The starting design was a 124-residue nanobody modelled against YALI0A21098p, a protein from Yarrowia.

Target sequence: MNTKELFGGALTALVPTSFADASQFRQVPDTQEVFVDDGPAEESLIFDILEKISDADDTAIKTHFGEIVAINGGESRIVTSEQLQGTEYPIWTCLGEQETKKWGKESEELTKVTICVALIRLEKVSTDIVISYNVLKGERAQEGYERLKEIAKSFKVNDWNLFG

Starting nanobody: QVQLVESGGGLVQAGGSLRLSCAASGRFLVPYISGWFRQAPGKEREFVAAIKLVGGSTYYADSVKGRFTISRDNAKNTVYLQMNSLKPEDTAVYYCAAGLSSSGYDTADEYNYWGQGTQVTVSS

Computed backbone of the complex, before any changes:
């Protein structure tokens, strides 16, 4: 993974070297940075700048995961959750699964997407940074989660004026 | 939630043209494939065309090759279906769809998100 400039260089984080900036292929909201892999795994990485929610730190990750899955639609669960240790900012992570409902099927065959989420809370600026790493193939779920945690640990704020 | 909204349907004479649009919104998943399907009364939903997010490869059903063109405007998050040389057999409700994976691009069951559809009627 290599360090990438995000939001004009105000933020930096590690991004897998094979991932491309999705703004080449679609419009991305000003509050997001999106990276996509064109390999067969078709994984994606999203950084999102949100207002800090009022939830306590250990609850806030669950609320943010819930909002992501509500936007996507479908049933979901959190498989594991942890707080990263020794970080400059509070960082909580979770590995979650979301069922995707395919058109015309009521089959018992489950199609699941792994959604790995990191929450970095920037109290100074009342901001929640939400990072998600999406994995389509279940056998890659744990590797995707380890990548997400490494990306979250690498996160830096270089210019606080981004927030206001 | 991911939302897809079709527009551009209507009534047209055989030999005419229509351009369908599909506007997409949503924040936390990246669909790797966008496609068009159609369904005539009494028939199953059938594949029309698809375009990959990365690389922009396009795919067409044999029945529309040479007449229909799928394209994407990245700045507007919009996928288009340009339909030329329309035939009465093209009459159907046209659905925009998006899939999380580009594998199975011609199979409706592999798409995760669907619009409500827009009617296209081609008169003889």
């Amino acid at each position: 993974m290599n360090t990438k400039e995000l939001f004009g260089g105000a933020l930096t984080a590690l991004v897998p070297t094979s991932f491309a900036d999705a703004s080449q292929f679609r419009q991305v909201p000003d509050t997001q940075e999106v990276f996509v892999d064109d390999g067969p795994a078709e994984e994606s990485l999203i950084f999102d700048i949100l207002e800090k929610i009022s939830d306590a730190d250990d609850t806030a990750i669950k609320t943010h995961f819930g909002e992501i899955v509500a936007i996507n639609g479908g049933e979901s669960r959190i498989v594991t959750s942890e707080q990263l240790q020794g970080t400059e900012y509070p960082i909580w992570t979770c590995l979650g699964e979301q069922e995707t409902k395919k058109w015309g099927k009521e089959s018992e065959e489950l199609t699941k997407v792994t959604i790995c989420v990191a929450l970095i809370r920037l109290e100074k600026v009342s901001t929640d940074i939400v990072i998600s790493y999406n994995v389509l193939k279940g056998e890659r779920a744990q590797e995707g989660y380890e990548r997400l945690k490494e990306i979250a640990k690498s996160f830096k704020v270089n210019d606080w004026n981004l927030f206001g | 939630q991911v939302q897809l909204v079709e527009s551009g349907g209507g009534l047209v004479q055989a030999g005419g043209s229509l351009r369908l649009s599909c506007a997409a919104s949503g924040r936390f998943l990246v669909p790797y494939i966008s496609g068009w399907f159609r369904q005539a009364p009494g028939k199953e939903r059938e594949f029309v065309a698809a375009i990959k997010l990365v690389g922009g490869s396009t795919y067409y059903a044999d029945s529309v090759k040479g007449r229909f063109t799928i394209s994407r405007d990245n700045a507007k998050n919009t996928v288009y279906l340009q339909m030329n040389s329309l035939k009465p057999e093209d009459t159907a409700v046209y659905y925009c769809a998006a899939g999380l994976s580009s594998s199975g691009y011609d199979t409706a069951d592999e798409y995760n998100y669907w619009g409500q559809g827009t009617q296209v009627t081609v008169s003889s």

Every structure and outcome here came from computation, not from experiment. Numbering is sequential along each chain and follows no antibody scheme.

In the binder's CDR1, Phe28 lay against target Asp48, Ile68 and Ile71, Arg27 formed a salt bridge with that aspartate, and Val30 and Tyr32 rested on target Val36. CDR2 covered target Phe25, while CDR3 hydrogen-bonded to target Glu42 and Thr100. The framework also reached the target, notably at Gln27 and Trp103. Each step mutated the template, meaning the best design so far.

## Step 1: positions 32 and 100

Mutating tyrosine 32 to histidine and leucine 100 to glycine gave a far poorer predicted binder. Tyr32 had packed against target Val36 and Glu42 and hydrogen-bonded to the backbone of target Asp37 and Glu43, while Leu100 only grazed the surface. Histidine may have been too short for those bonds, but the mutant could not be placed reliably.

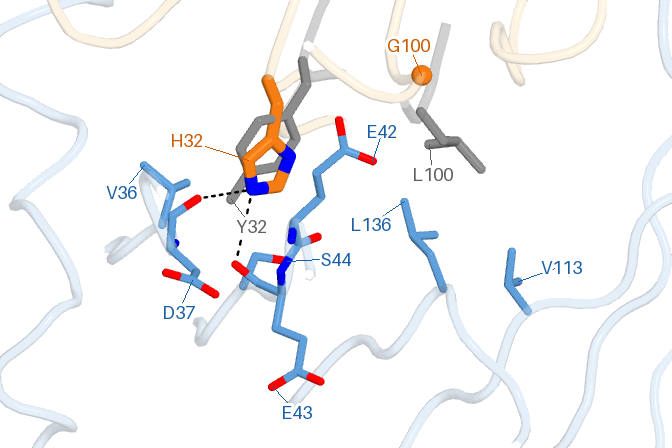
Tyrosine 32 to histidine and leucine 100 to glycine near target Val36, Glu42 and Leu136, with old side chains gray, new ones orange and target residues blue. These views use one predicted model apiece and draw its polar contacts as dashes; the description keeps to bonds found in a majority of the models.

## Step 2: positions 32 and 102

With tyrosine 32 changed to tryptophan and serine 102 to glutamate, the design scored far below the template. No dependable binding mode emerged. Ser102 had hydrogen-bonded to target Glu42, so glutamate plausibly brought like charges together, and tryptophan lacked tyrosine's hydroxyl.

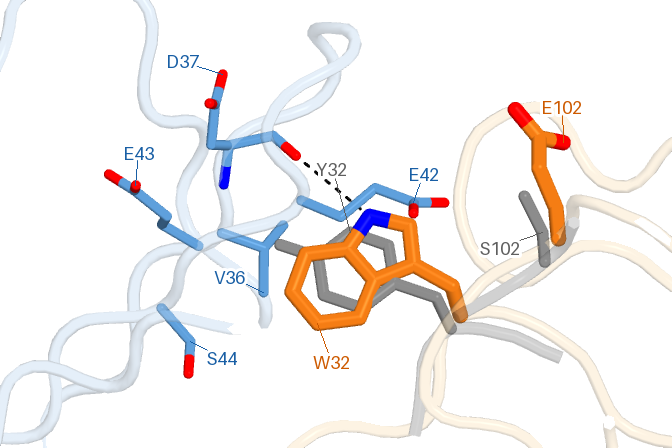
Tyrosine 32 to tryptophan and serine 102 to glutamate, beside target Val36, Asp37 and Glu42.

## Step 3: positions 30 and 100

Valine 30 to alanine, paired with leucine 100 to histidine, was expected to hurt. Val30 had sat against target Val36 and Ser44, which alanine would probably cover less well. The mutant's placement was too uncertain to confirm this.

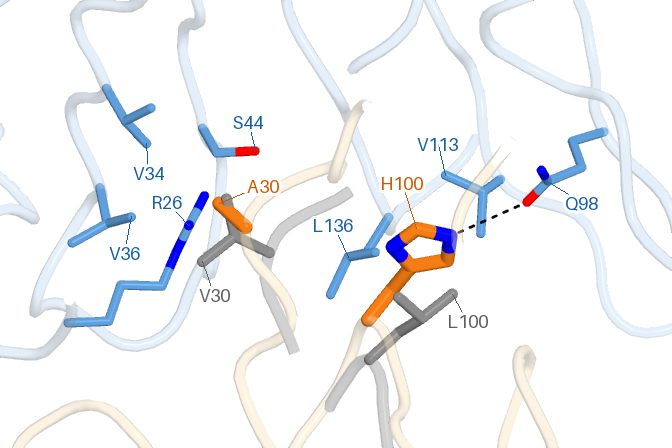
Valine 30 to alanine and leucine 100 to histidine, with target Val36, Ser44, Val113 and Leu136.

## Step 4: positions 29 and 102

Changing leucine 29 to histidine and serine 102 to histidine produced a much poorer predicted binder. Leu29's packing against target Asn72 and Ser102's bonds to target Glu42 were both at stake, but without a trustworthy complex the cause remained unclear.

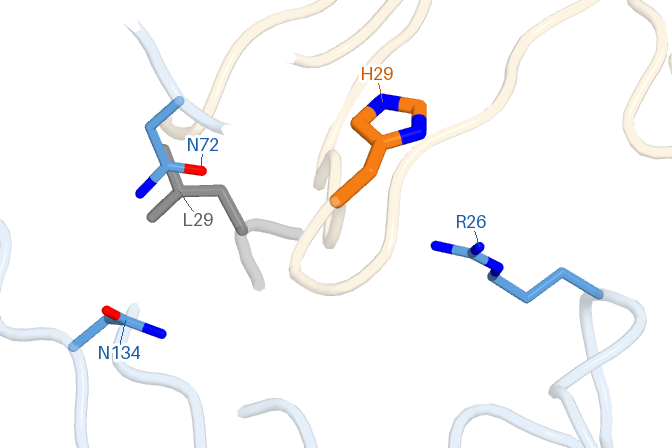
Leucine 29 to histidine, near target Arg26, Asn72 and Asn134.

## Step 5: positions 101 and 112

Serine 101 to asparagine and asparagine 112 to glutamine together scored below the template. Asn101 lay against target Leu136 instead of bonding to target Glu42, and Gln112 merely brushed target Thr100, formerly a hydrogen-bond partner. Contacts elsewhere with target Phe25 and Trp103 also disappeared. The shorter side chains seemed better matched to these bonding distances.

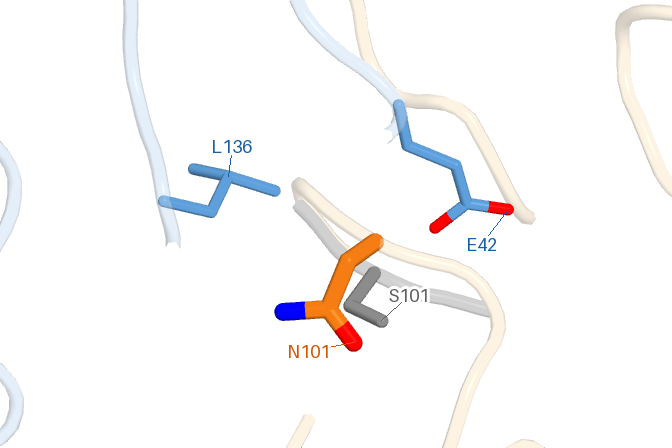
Serine 101 to asparagine, with target Glu42 and Leu136.

## Step 6: positions 28 and 29

Mutating phenylalanine 28 to isoleucine and leucine 29 to phenylalanine was expected to hurt. Ile28 met target Pro29, abandoning the ring's site on target Asp48, Ile68 and Ile71 and a backbone bond to target Asn134. Phe29 only skimmed target Asn72, where leucine had packed. The loop apparently no longer seated the same way.

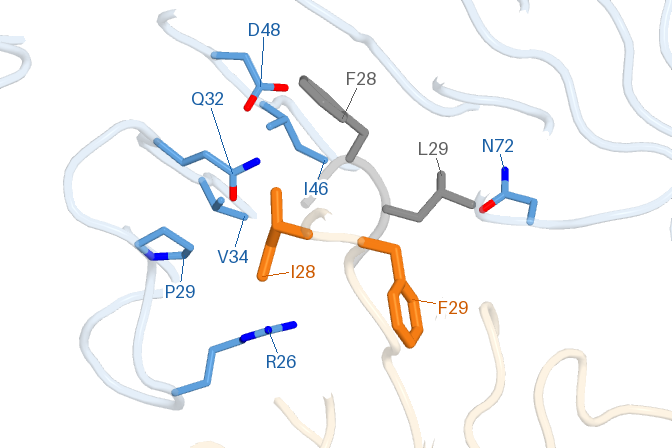
Phenylalanine 28 to isoleucine and leucine 29 to phenylalanine near target Pro29, Asp48 and Asn72, with the old binder overlaid on the new pose.

## Step 7: positions 28 and 54

Phenylalanine 28 to tyrosine, with valine 54 to isoleucine, made a better predicted binder. Tyr28 kept the ring's packing and added a hydrogen bond to target Asp48, whose carboxylate is a natural partner for a hydroxyl. Ile54 retained target Phe25 and Asp38 and also reached target Val36, while binder Leu100 settled against target Thr100. Either mutation could have contributed, and both entered the template.

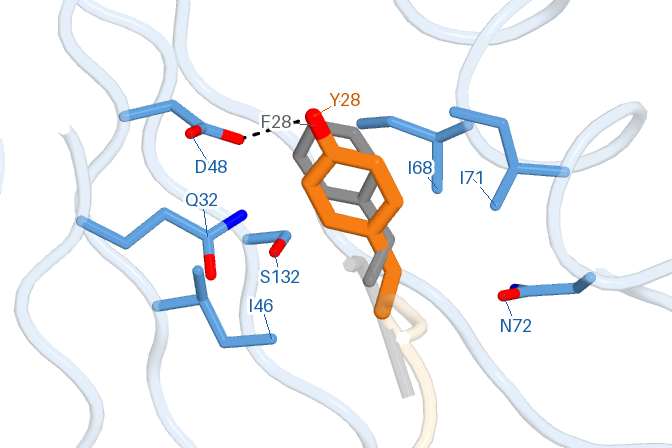
Phenylalanine 28 to tyrosine, among target Asp48, Ile68 and Ile71.

## Step 8: positions 32 and 102

The design carrying tyrosine 32 to leucine and serine 102 to threonine scored below the new template. Thr102 preserved the bonds to target Glu42. Leu32 still packed against target Val36 and Glu42 but had no polar group for the target backbone, the likelier cost. Binder Leu100 also lost its packing against target Thr100.

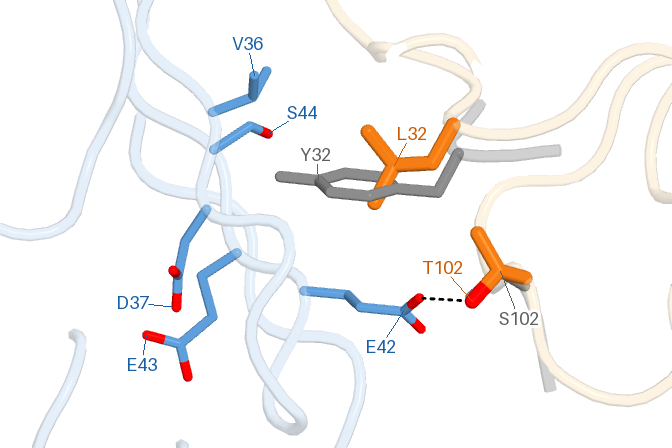
Tyrosine 32 to leucine and serine 102 to threonine, by target Val36, Asp37, Glu42 and Glu43.

## Step 9: positions 30 and 32

Changing valine 30 to threonine and tyrosine 32 to glutamine yielded a poorer predicted binder. Thr30 exchanged packing against target Ser44 for a hydrogen bond to target Arg26. Gln32 kept the bond to target Asp37's backbone but lost target Val36 and Glu43. New polar contacts, including a salt bridge from binder Asp109 to target Lys105, apparently did not compensate.

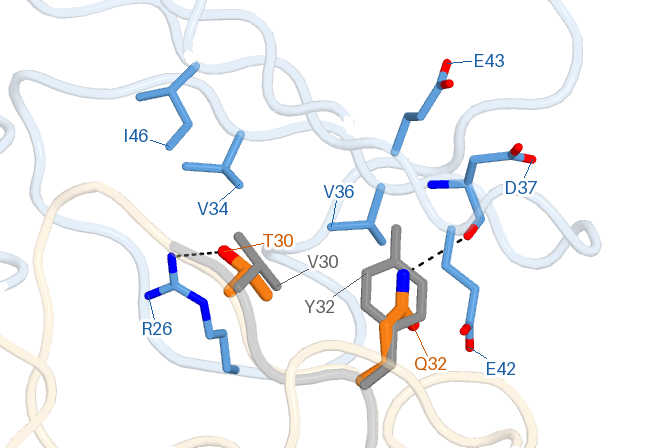
Valine 30 to threonine and tyrosine 32 to glutamine, near target Arg26, Val36 and Asp37.

## Step 10: positions 27 and 32

Arginine 27 to asparagine, combined with tyrosine 32 to arginine, was expected to help. In this template Arg27 already lacked its original salt bridge, and Asn27 likewise made only glancing contact. Arg32 kept tyrosine's packing and bonds and added a hydrogen bond to the backbone of target Glu42. Its length and positive charge plausibly suited this acidic stretch, although the mutations were not tested separately.

Binder Val2 also gained contacts with target Ile71 and Asn72, and binder Leu29 with target Val113. Both mutations were carried forward.

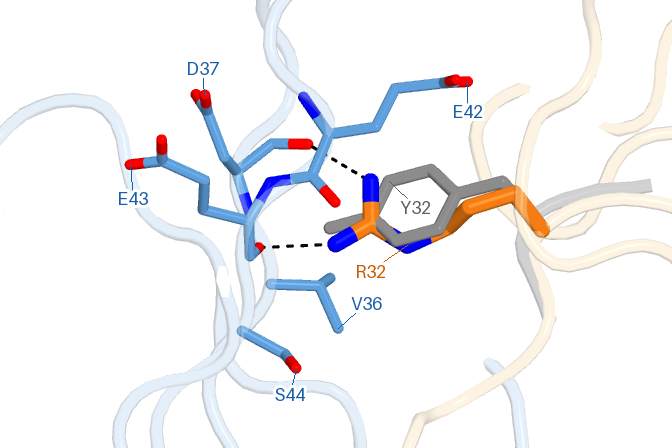
Tyrosine 32 to arginine, alongside target Val36, Asp37, Glu42 and Glu43.

## Step 11: positions 108 and 113

Alanine 108 to glutamate and tyrosine 113 to arginine scored far below the updated template. Yet Glu108 gained a salt bridge with target Lys105, and Arg113 kept tyrosine's bond to target Asn72 while reaching target Thr100, Lys101 and Trp103. These local contacts did not explain the drop. Losses elsewhere may have mattered: binder Val2 and Tyr28 lost contacts with target Asn72, and Tyr28 also with target Ile46.

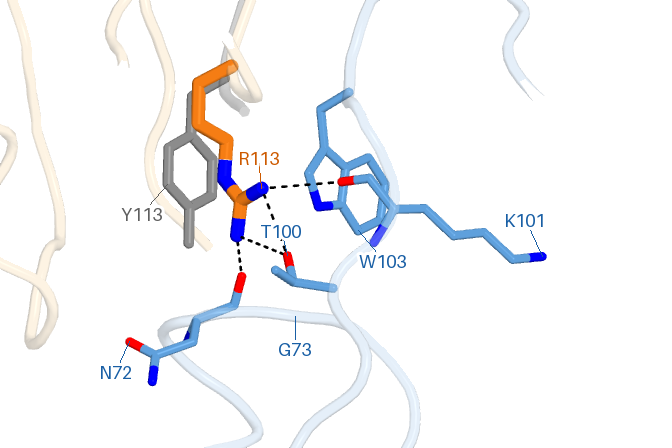
Tyrosine 113 to arginine, with target Asn72, Thr100, Lys101 and Trp103.

## Step 12: positions 32 and 113

Mutating arginine 32 to glutamate and tyrosine 113 to methionine was expected to hurt badly. No reliable complex was obtained. Glutamate would probably be repelled by target Asp37, Glu42 and Glu43, and methionine's side chain could not replace Tyr113's hydrogen bond to the backbone of target Asn72.

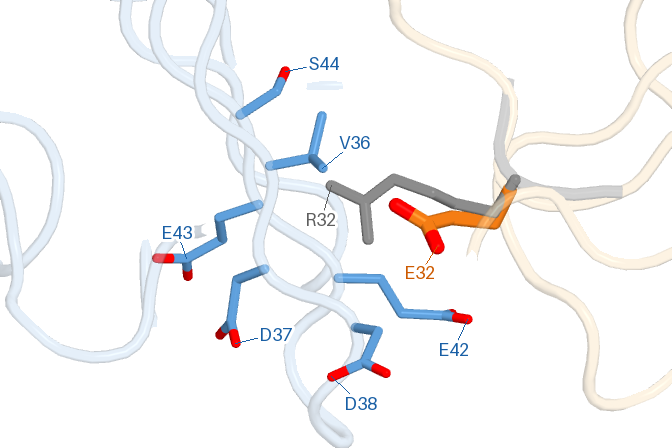
Arginine 32 to glutamate, near target Asp37, Asp38, Glu42 and Glu43.

## Step 13: positions 28 and 112

Tyrosine 28 to proline, with asparagine 112 to aspartate, gave a poorer predicted binder. Pro28 still touched target Ile68 and Ile71 but, having neither a hydroxyl nor a backbone NH, lost the bonds to target Asp48, Asn72 and Asn134. Asp112 traded a hydrogen bond to target Thr100 for a salt bridge with target Lys102, and binder Tyr113 lost its bond to target Asn72. The losses presumably outweighed the gain.

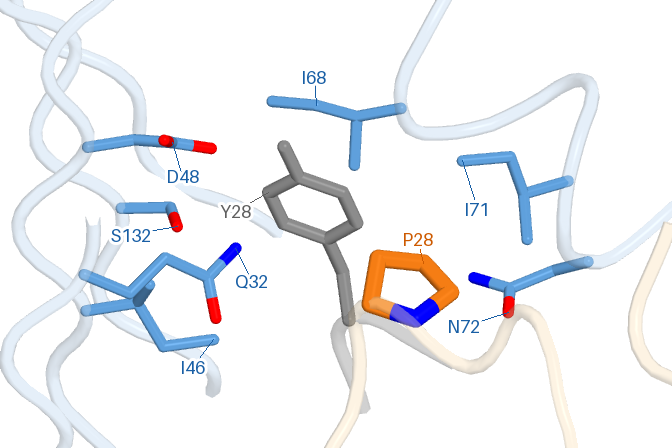
Tyrosine 28 to proline, among target Ile46, Asp48, Ile68 and Ile71.

## Step 14: positions 54 and 110

With isoleucine 54 changed to valine and glutamate 110 to tyrosine, the design scored about level with the template, which was retained. Val54 kept target Phe25 but lost target Val36 and Asp38. Tyr110 brushed target Lys102 and Trp103, whereas Glu110 had held no steady contact. Unless the two effects cancelled, this pointed to Tyr28 as the main contributor in step 7.

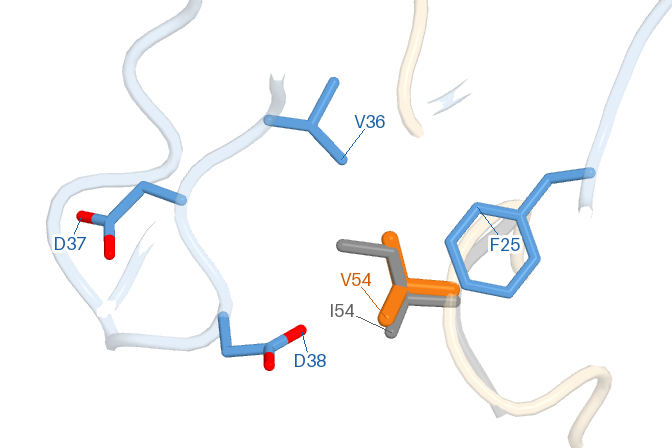
Isoleucine 54 to valine, beside target Phe25, Val36 and Asp38.

## Step 15: positions 28 and 29

Changing tyrosine 28 to phenylalanine and leucine 29 to isoleucine was expected to hurt. Phe28 stayed against target Ile46, Ile68 and Ile71 but lost the bonds to target Asp48, Asn72 and Asn134, while Ile29 no longer reached target Val113. This fitted a role for the hydroxyl, though the altered branching at position 29 could also have mattered.

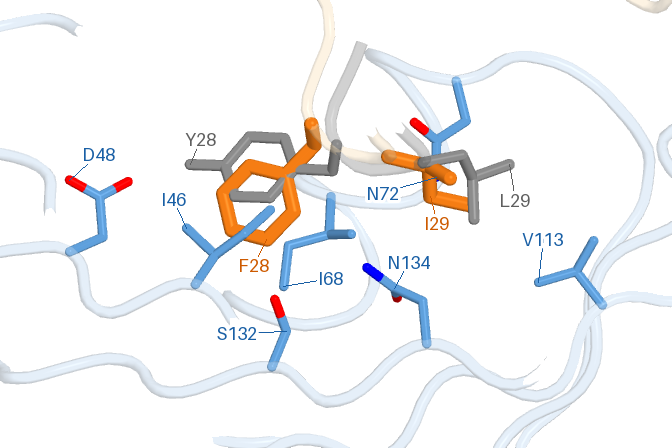
Tyrosine 28 to phenylalanine and leucine 29 to isoleucine, with target Asp48, Asn72, Val113 and Asn134.

## What the predictions favored

The best design carried Asn27, Tyr28, Arg32 and Ile54, from steps 7 and 10. It scored far above the starting nanobody, with moderate confidence in its predicted interface.

Final sequence: QVQLVESGGGLVQAGGSLRLSCAASGNYLVPRISGWFRQAPGKEREFVAAIKLIGGSTYYADSVKGRFTISRDNAKNTVYLQMNSLKPEDTAVYYCAAGLSSSGYDTADEYNYWGQGTQVTVSS

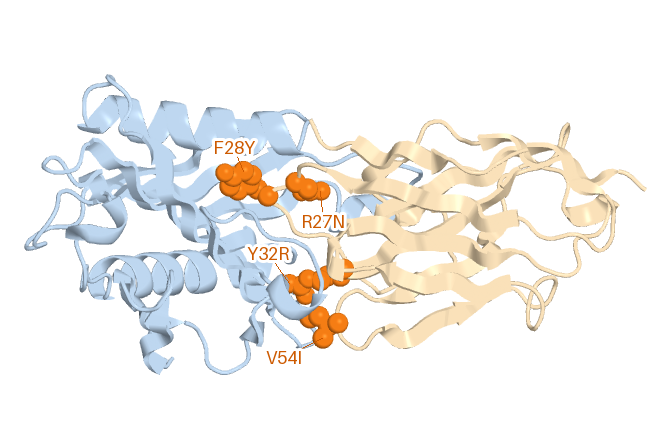
The final complex, with the target pale blue, the binder pale orange and side chains that differ from the start as orange spheres.

Because mutations came in pairs, preferences at single positions remained inferences. The predictions favored a binder anchored through CDR1, with tyrosine at 28 to cover the target's isoleucines and bond to its Asp48, followed by leucine at 29 and valine at 30. At 32 they favored a long hydrogen-bond donor, best of all arginine, spanning target Val36 to the backbone of the acidic stretch.

Elsewhere on the binder, either isoleucine or valine at 54 served against target Phe25. Small polar residues suited CDR3, with serines at 101 and 102 for target Glu42 and asparagine at 112 for target Thr100, alongside tyrosine at 113 for target Asn72.

The predictions argued against shorter, acidic or tryptophan side chains at binder position 32, against removing the ring or hydroxyl at 28, and against new salt bridges that came at the expense of CDR1's contacts.